Student: What surface does this minibinder cover on its target, a Streptomyces ricin-type beta-trefoil lectin?

Target: MKILKTALMTASALAMAAGMTLSSSASASATSTNEFVNQNGNHCLAIDMGQEYQVLAILWTCNHNPDQQWHVADRKGSDGGGTYYEIKNGYGQCLGTWQGATGNGTSVVGWECNGNPDQQWYVDTVSSDPRYSAIRSHAAWANGDGNKCLAQYNGSGDGAPVVIWDCNGNSDQHWMRVG

Starting binder: DEEERAELLRQIKRVATMITVLLDMLEDPINGGDDDDNHPDSDDDSTEEAIETILKQIEDLIEELEELIEELAEA

Here is the predicted structure of the unmutated complex.
Amino acid sequence: MKILKTALMTASALAMAAGMTLSSSASASATSTNEFVNQNGNHCLAIDMGQEYQVLAILWTCNHNPDQQWHVADRKGSDGGGTYYEIKNGYGQCLGTWQGATGNGTSVVGWECNGNPDQQWYVDTVSSDPRYSAIRSHAAWANGDGNKCLAQYNGSGDGAPVVIWDCNGNSDQHWMRVG
Amino acid sequence: DEEERAELLRQIKRVATMITVLLDMLEDPINGGDDDDNHPDSDDDSTEEAIETILKQIEDLIEELEELIEELAEA
């Protein structure tokens, strides 16, 4: 039943989104998007398996496809950690952490937008090189689990997984918005 | 019906793909001789934490897979 509750929550979010989302489609078409290029290896934030298998965030050669076209939406709010945003790609998927988890090595996914803290991110300009930003989990900050940043797990090649990890200032946690 | 079965099959494939990636992450752990600069901390505590996190995700996905298979069998 735990897995069915996850699937049912997804179905319920779709139903509510279908009833309420006229403005979100217009917003996506009206605003610019960016490729997010990782400083380590210069590959792009992408969603694995394209449109049909809409889950895993990975690194991939930058190709301008909609899974690599991310829009930092209007702010969702602010707190002691800063201003946080939804980040949505050209297929309408929101960047989030697996089931709201916040530990090191938690998978980052593209998922149906649901407004939860696991789909909210601070975008922190790297002061030593303002071309780059660290992308920091709102869920982890709000949950008292410290600063967790979007990071490469073990490399930069095509298909390499993207996770959250303790923010450490390393190049694999620095993303340049190009677009 | 046919659309329900097709949706269940898509979800099973999604879950199986995620499990495969997570298993691959366990076979090549962050600090297990990896020489890139991703997570340069070779601290045993960080490695143990990541392994526990990955295993928890796999466990959850296996439960999801079992339930999807049961639903497919009933569809």
């Amino acid at each position: 039943m735990k897995i069915l509750k996850t699937a049912l929550m997804t179905a319920s979010a779709l139903a509510m989104a279908a009833g309420m989302t006229l403005s979100s489609s217009a917003s996506a078409s009206a605003t610019s998007t960016n490729e997010f290029v990782n400083q380590n290896g210069n590959h792009c934030l992408a969603i694995d398996m394209g449109q049909e298998y809409q889950v895993l965030a990975i690194l991939w050669t930058c190709n301008h496809n909609p899974d690599q076209q991310w829009h930092v939406a209007d702010r969702k709010g602010s707190d002691g950690g800063g201003t946080y945003y939804e980040i949505k790609n050209g297929y309408g998927q929101c960047l989030g952490t697996w089931q709201g988890a916040t530990g090191n090595g938690t998978s980052v996914v593209g998922w149906e937008c649901n407004g939860n803290p696991d789909q909210q991110w601070y975008v922190d300009t790297v002061s030593s090189d303002p071309r780059y930003s660290a992308i920091r989990s709102h869920a982890a900050w709000a949950n008292g689990d410290g600063n967790k940043c979007l990071a490469q797990y073990n490399g930069s090649g095509d298909g390499a997984p993207v996770v959250i990890w303790d923010c450490n200032g390393n190049s694999d946690q620095h993303w340049m918005r190009v677009g | 019906d046919e659309e329900e079965r097709a949706e269940l099959l898509r979800q099973i494939k999604r879950v199986a793909t995620m499990i495969t990636v997570l298993l691959d992450m366990l076979e090549d752990p962050i600090n297990g001789g990896d020489d890139d600069d991703n997570h340069p901390d070779s601290d045993d505590d960080s490695t143990e934490e990541a392994i526990e996190t990955i295993l928890k995700q796999i466990e959850d996905l296996i439960e999801e897979l079992e339930e999807l298979i049961e639903e497919l069998a009933e569809a």

Tutor: A patch of strands and loops displaying the target's Leu56, Trp98, Tyr153 and Trp165, alongside polar Asn104 and Ser107. The binder meets it with two helices and their connecting loop. The structures are modeled rather than measured, so every effect on binding is a prediction.

Student: What do the mutations N38T, H39G and E67Q do together?

Tutor: Predicted binding is essentially unchanged. The binder's loop residue 38 and second-helix residue 67 make no lasting target contact in either form, and position 39 only grazes the target. The starting design remains the parent, the best so far.

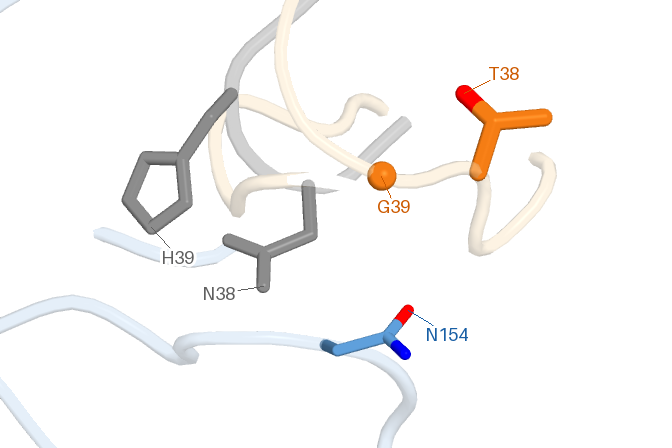
H39G and N38T near target Asn154, with the old binder overlaid on the new pose; old side chains are gray, new ones orange and target residues blue. Each close-up shows one of several predicted models, with close polar atoms joined by dashes; only those that persist from model to model count as bonds in the text.

Student: And Q57G with E67F?

Tutor: That is a predicted loss. In the second helix, binder Gln57 lies against target Trp98 and hydrogen-bonds to Ser107. Glycine offers no side chain for either job and tends to loosen helices. It is the likelier culprit, although the mutations come together and the variant has no reliable pose.

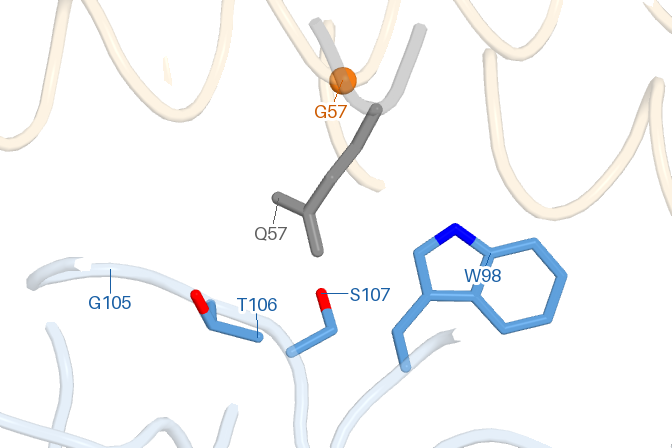
Q57G beside target Trp98, Thr106 and Ser107.

Student: What about E67D?

Tutor: No real change is expected. Neither acid settles against the target, so shortening this side chain probably matters little.

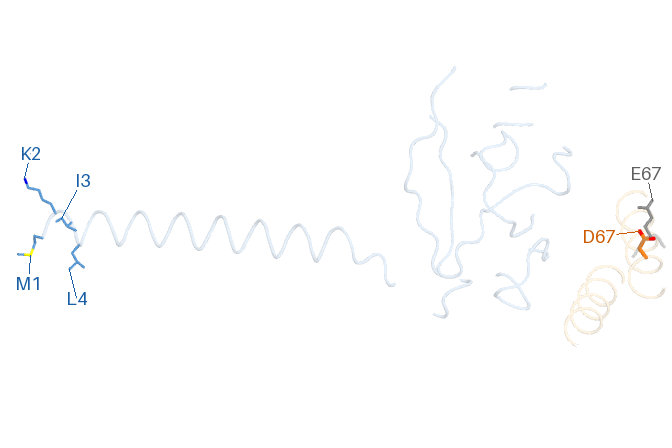
E67D with target Met1 through Leu4.

Student: How does R14E with M25E fare?

Tutor: It is expected to be a much weaker binder. In the first helix, Arg14 brushes target Val55, while Met25 packs against target Tyr153 and Pro161 and makes a backbone hydrogen bond to the tyrosine. A charge on that nonpolar patch could be costly, but no trustworthy pose emerges, and the blame may be shared.

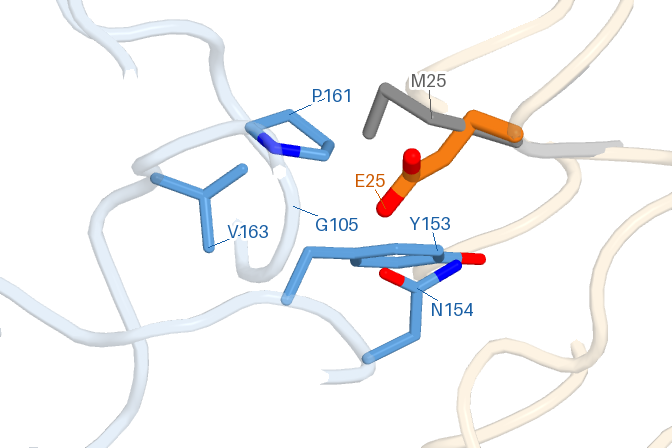
M25E overlaid on the parent's pose near target Tyr153 and Pro161.

Student: And D37N, in the loop?

Tutor: Predicted binding stays about level. Asparagine removes a like-charge pairing with target Asp172, and the binder shifts, bringing its first helix against target Tyr53. These changes bring no net benefit, so the parent stays.

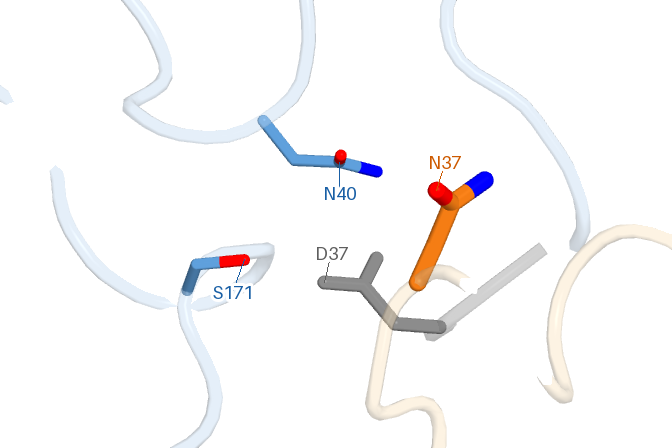
D37N near target Asn40 and Ser171.

Student: What happens with T17R?

Tutor: It gives a predicted gain and becomes the parent. Thr17, in the first helix, hardly reaches target Asp48. Arginine forms a salt bridge with that acid and rests against target Met49, so both its length and its charge seem useful.

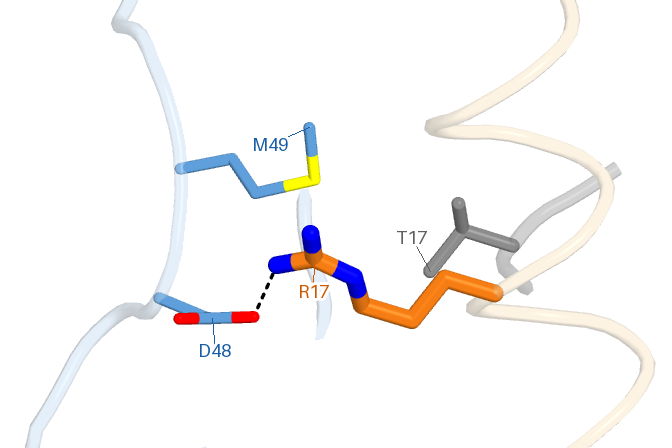
T17R with target Asp48 and Met49.

Student: What about P29I, G33D and E49R?

Tutor: This variant is expected to be a weaker binder. In the loop, Ile29 gains packing on target Tyr153, while position 33 stays out of contact. In the second helix, Arg49 gives up the glutamate's hydrogen bond and packing with target Asn104. Binder Thr53 also loses its bond there, and Ile54 leaves Tyr153. Those losses may outweigh the new packing.

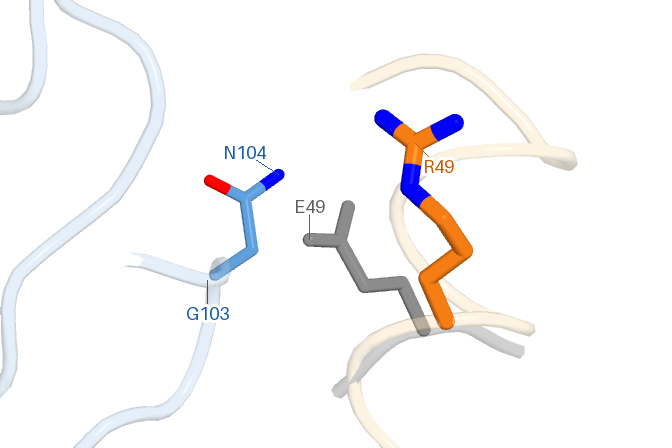
E49R near target Gly103 and Asn104.

Student: And E7R with I30P?

Tutor: The pair brings a predicted gain and is carried forward. Binder Ile30 only skims target Tyr153 in the parent, whereas Pro30 packs against both Tyr153 and Trp165. Proline suits aromatic faces and may steady the loop. Arg7, in the first helix, has no lasting contact, so proline is the more plausible cause, though it is not isolated.

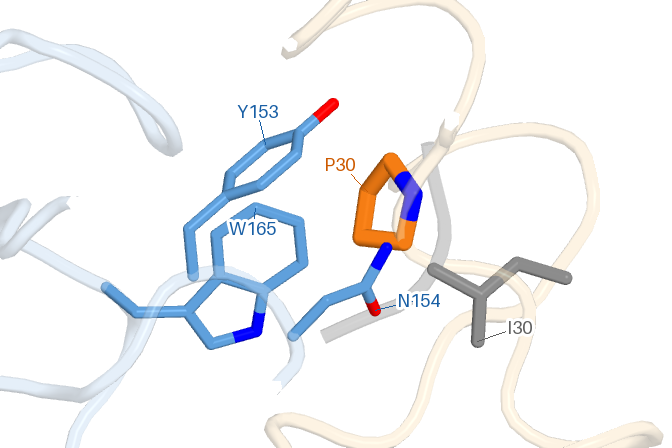
I30P with target Tyr153, Asn154 and Trp165.

Student: How about V21W, M25V and Q57I?

Tutor: A large predicted loss follows, with no dependable pose. Tryptophan may crowd the spot where binder Val21 meets target Leu56. Valine has less reach than Met25 toward target Tyr153 and Pro161, and isoleucine lacks Gln57's amide for bonding to target Ser107. Any of these could contribute.

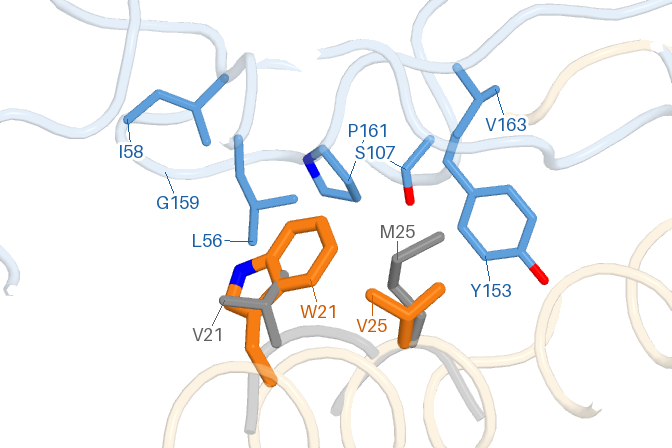
V21W and M25V near target Leu56, Tyr153 and Pro161.

Student: What do P30G and E49L do?

Tutor: They are expected to make a far weaker binder. Gly30 loses proline's packing on target Tyr153 and Trp165, and Leu49 cannot keep the hydrogen bond to target Asn104. The pose shifts, and binder Asp28 loses a bond to target Asn154. A more flexible loop may be partly responsible.

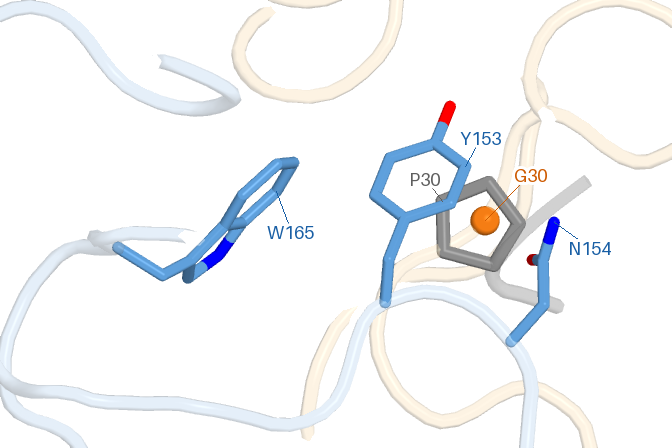
P30G with target Tyr153, Asn154 and Trp165.

Student: And R14L with L61F?

Tutor: The predicted loss is large. In the parent, Arg14 lies against target Val55, and Leu61, in the second helix, against target Trp98. Both replacements are hydrophobic, but they may be the wrong shape; without a credible pose, the cause stays uncertain.

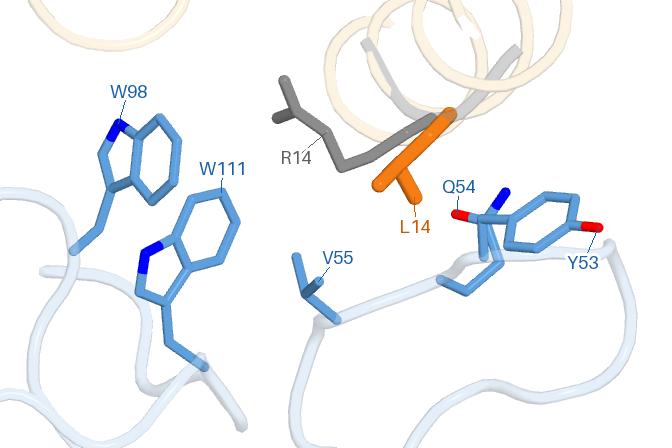
R14L overlaid on the parent's pose near target Gln54 and Val55.

Student: What about T53V?

Tutor: Predicted binding holds steady, and the parent stays. Binder Val53 drops threonine's hydrogen bond to the backbone of target Asn104 but keeps the packing on Thr106. The side chains are similar in shape, which suggests fit matters more than the hydroxyl.

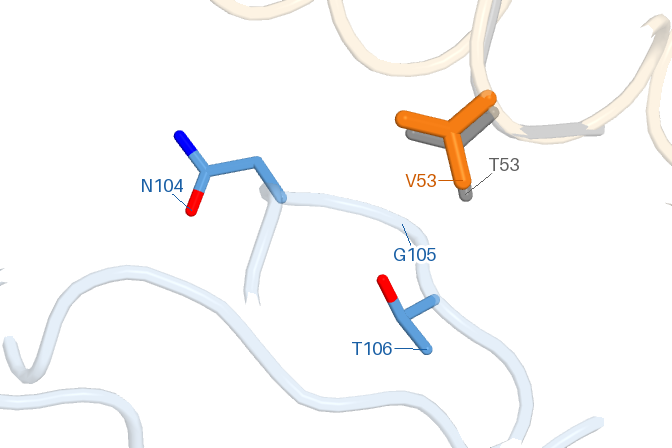
T53V near target Asn104 and Thr106, with the old binder overlaid on the new pose.

Student: And I54K?

Tutor: Here the predicted loss is severe. Ile54, in the second helix, packs against target Tyr153. Lysine instead hydrogen-bonds to target Gly105 and Ser107, and the binder shifts, losing contacts with target Val55 and Asn154. The new bonds apparently cannot replace the nonpolar fit.

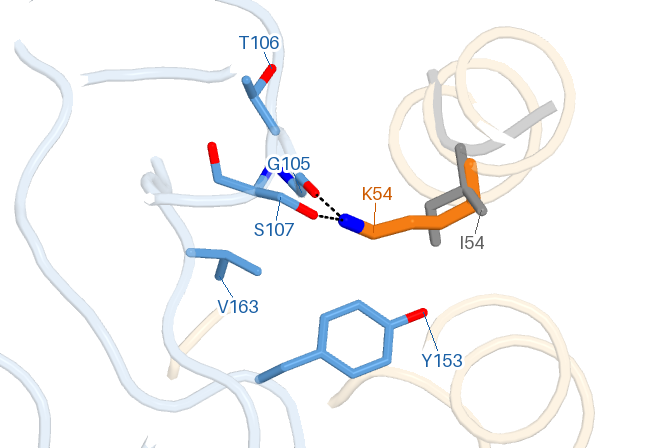
I54K with target Gly105, Ser107 and Tyr153.

Student: How does D28H with E49T compare?

Tutor: It is about even in predicted binding, so it is not kept. Binder His28 retains a backbone hydrogen bond to target Asn154 but loses aspartate's side-chain bond. Thr49 scarcely reaches target Asn104. Glu49's bond thus looks dispensable, and losing it is unlikely to explain the earlier losses by itself.

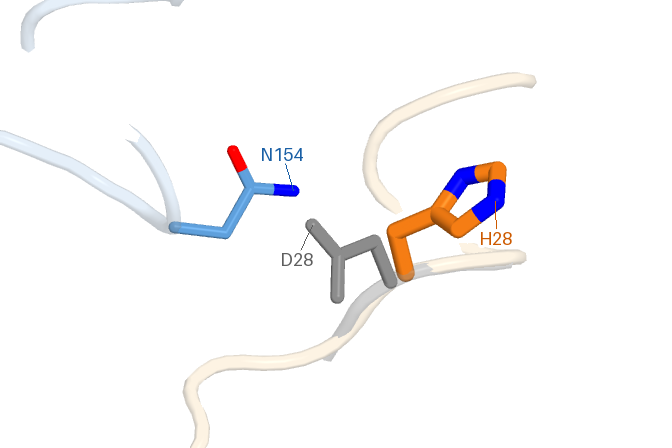
D28H near target Asn154, with the old binder overlaid on the new pose.

Student: What about M18I, D28H and T53V together?

Tutor: This is expected to be a stronger binder, and it becomes the parent. In the first helix, Ile18 keeps methionine's packing on target Leu56 and Trp98 but leaves Val55. His28 keeps its backbone bond, and Val53 sits against target Gly103 and Thr106. The earlier neutral results with D28H and T53V point toward the more rigid isoleucine, but it is never tried alone, and the contacts offer no clear explanation.

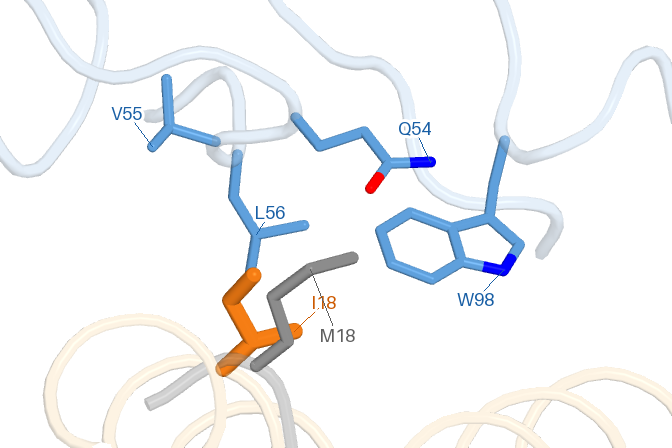
M18I with target Val55, Leu56 and Trp98.

Student: And V53L?

Tutor: That mutation causes a large predicted loss. Leucine still meets target Gly103 but leaves Thr106, while binder Glu49 and Gln57 lose hydrogen bonds to target Asn104 and the Ser107 backbone. The site seems to suit compact, beta-branched threonine or valine, whereas longer leucine disturbs its neighbors.

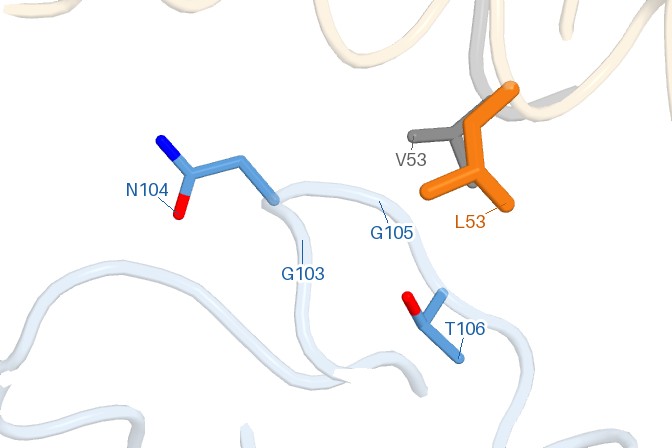
V53L beside target Gly103 through Thr106.

Student: Which design comes out best overall?

Tutor: The one carrying E7R, T17R, M18I, D28H, I30P and T53V. It has a confidently modeled interface and is expected to be a much stronger binder than the start.

Final binder: DEEERARLLRQIKRVARIITVLLDMLEHPPNGGDDDDNHPDSDDDSTEEAIEVILKQIEDLIEELEELIEELAEA

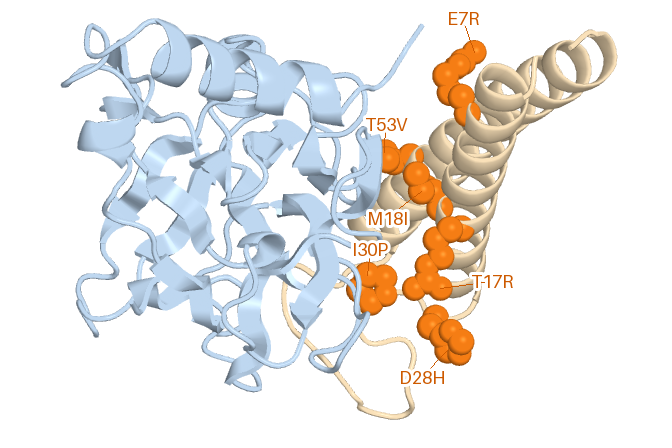
The final complex, with the target pale blue, the binder pale orange and side chains that differ from the start as orange spheres.

Student: So what does this target want from a binder?

Tutor: The predictions favor well-fitted nonpolar side chains: binder Ile18, Val21 and Leu61 over target Leu56 and Trp98, and binder Met25, Pro30, Ala50 and Ile54 around target Tyr153 and Trp165. They also favor Arg17 pairing with target Asp48, Gln57 bonding to target Ser107, Arg14 lying along target Val55, and a small beta-branched residue at binder position 53. Binder positions 37 to 39 and 67 look tolerant.

Avoid leucine at 53 and lysine at 54. With less certainty, since these come from combined mutations, avoid glycine at 30 or 57, charge at 25, and bulky aromatics at 21 or 61.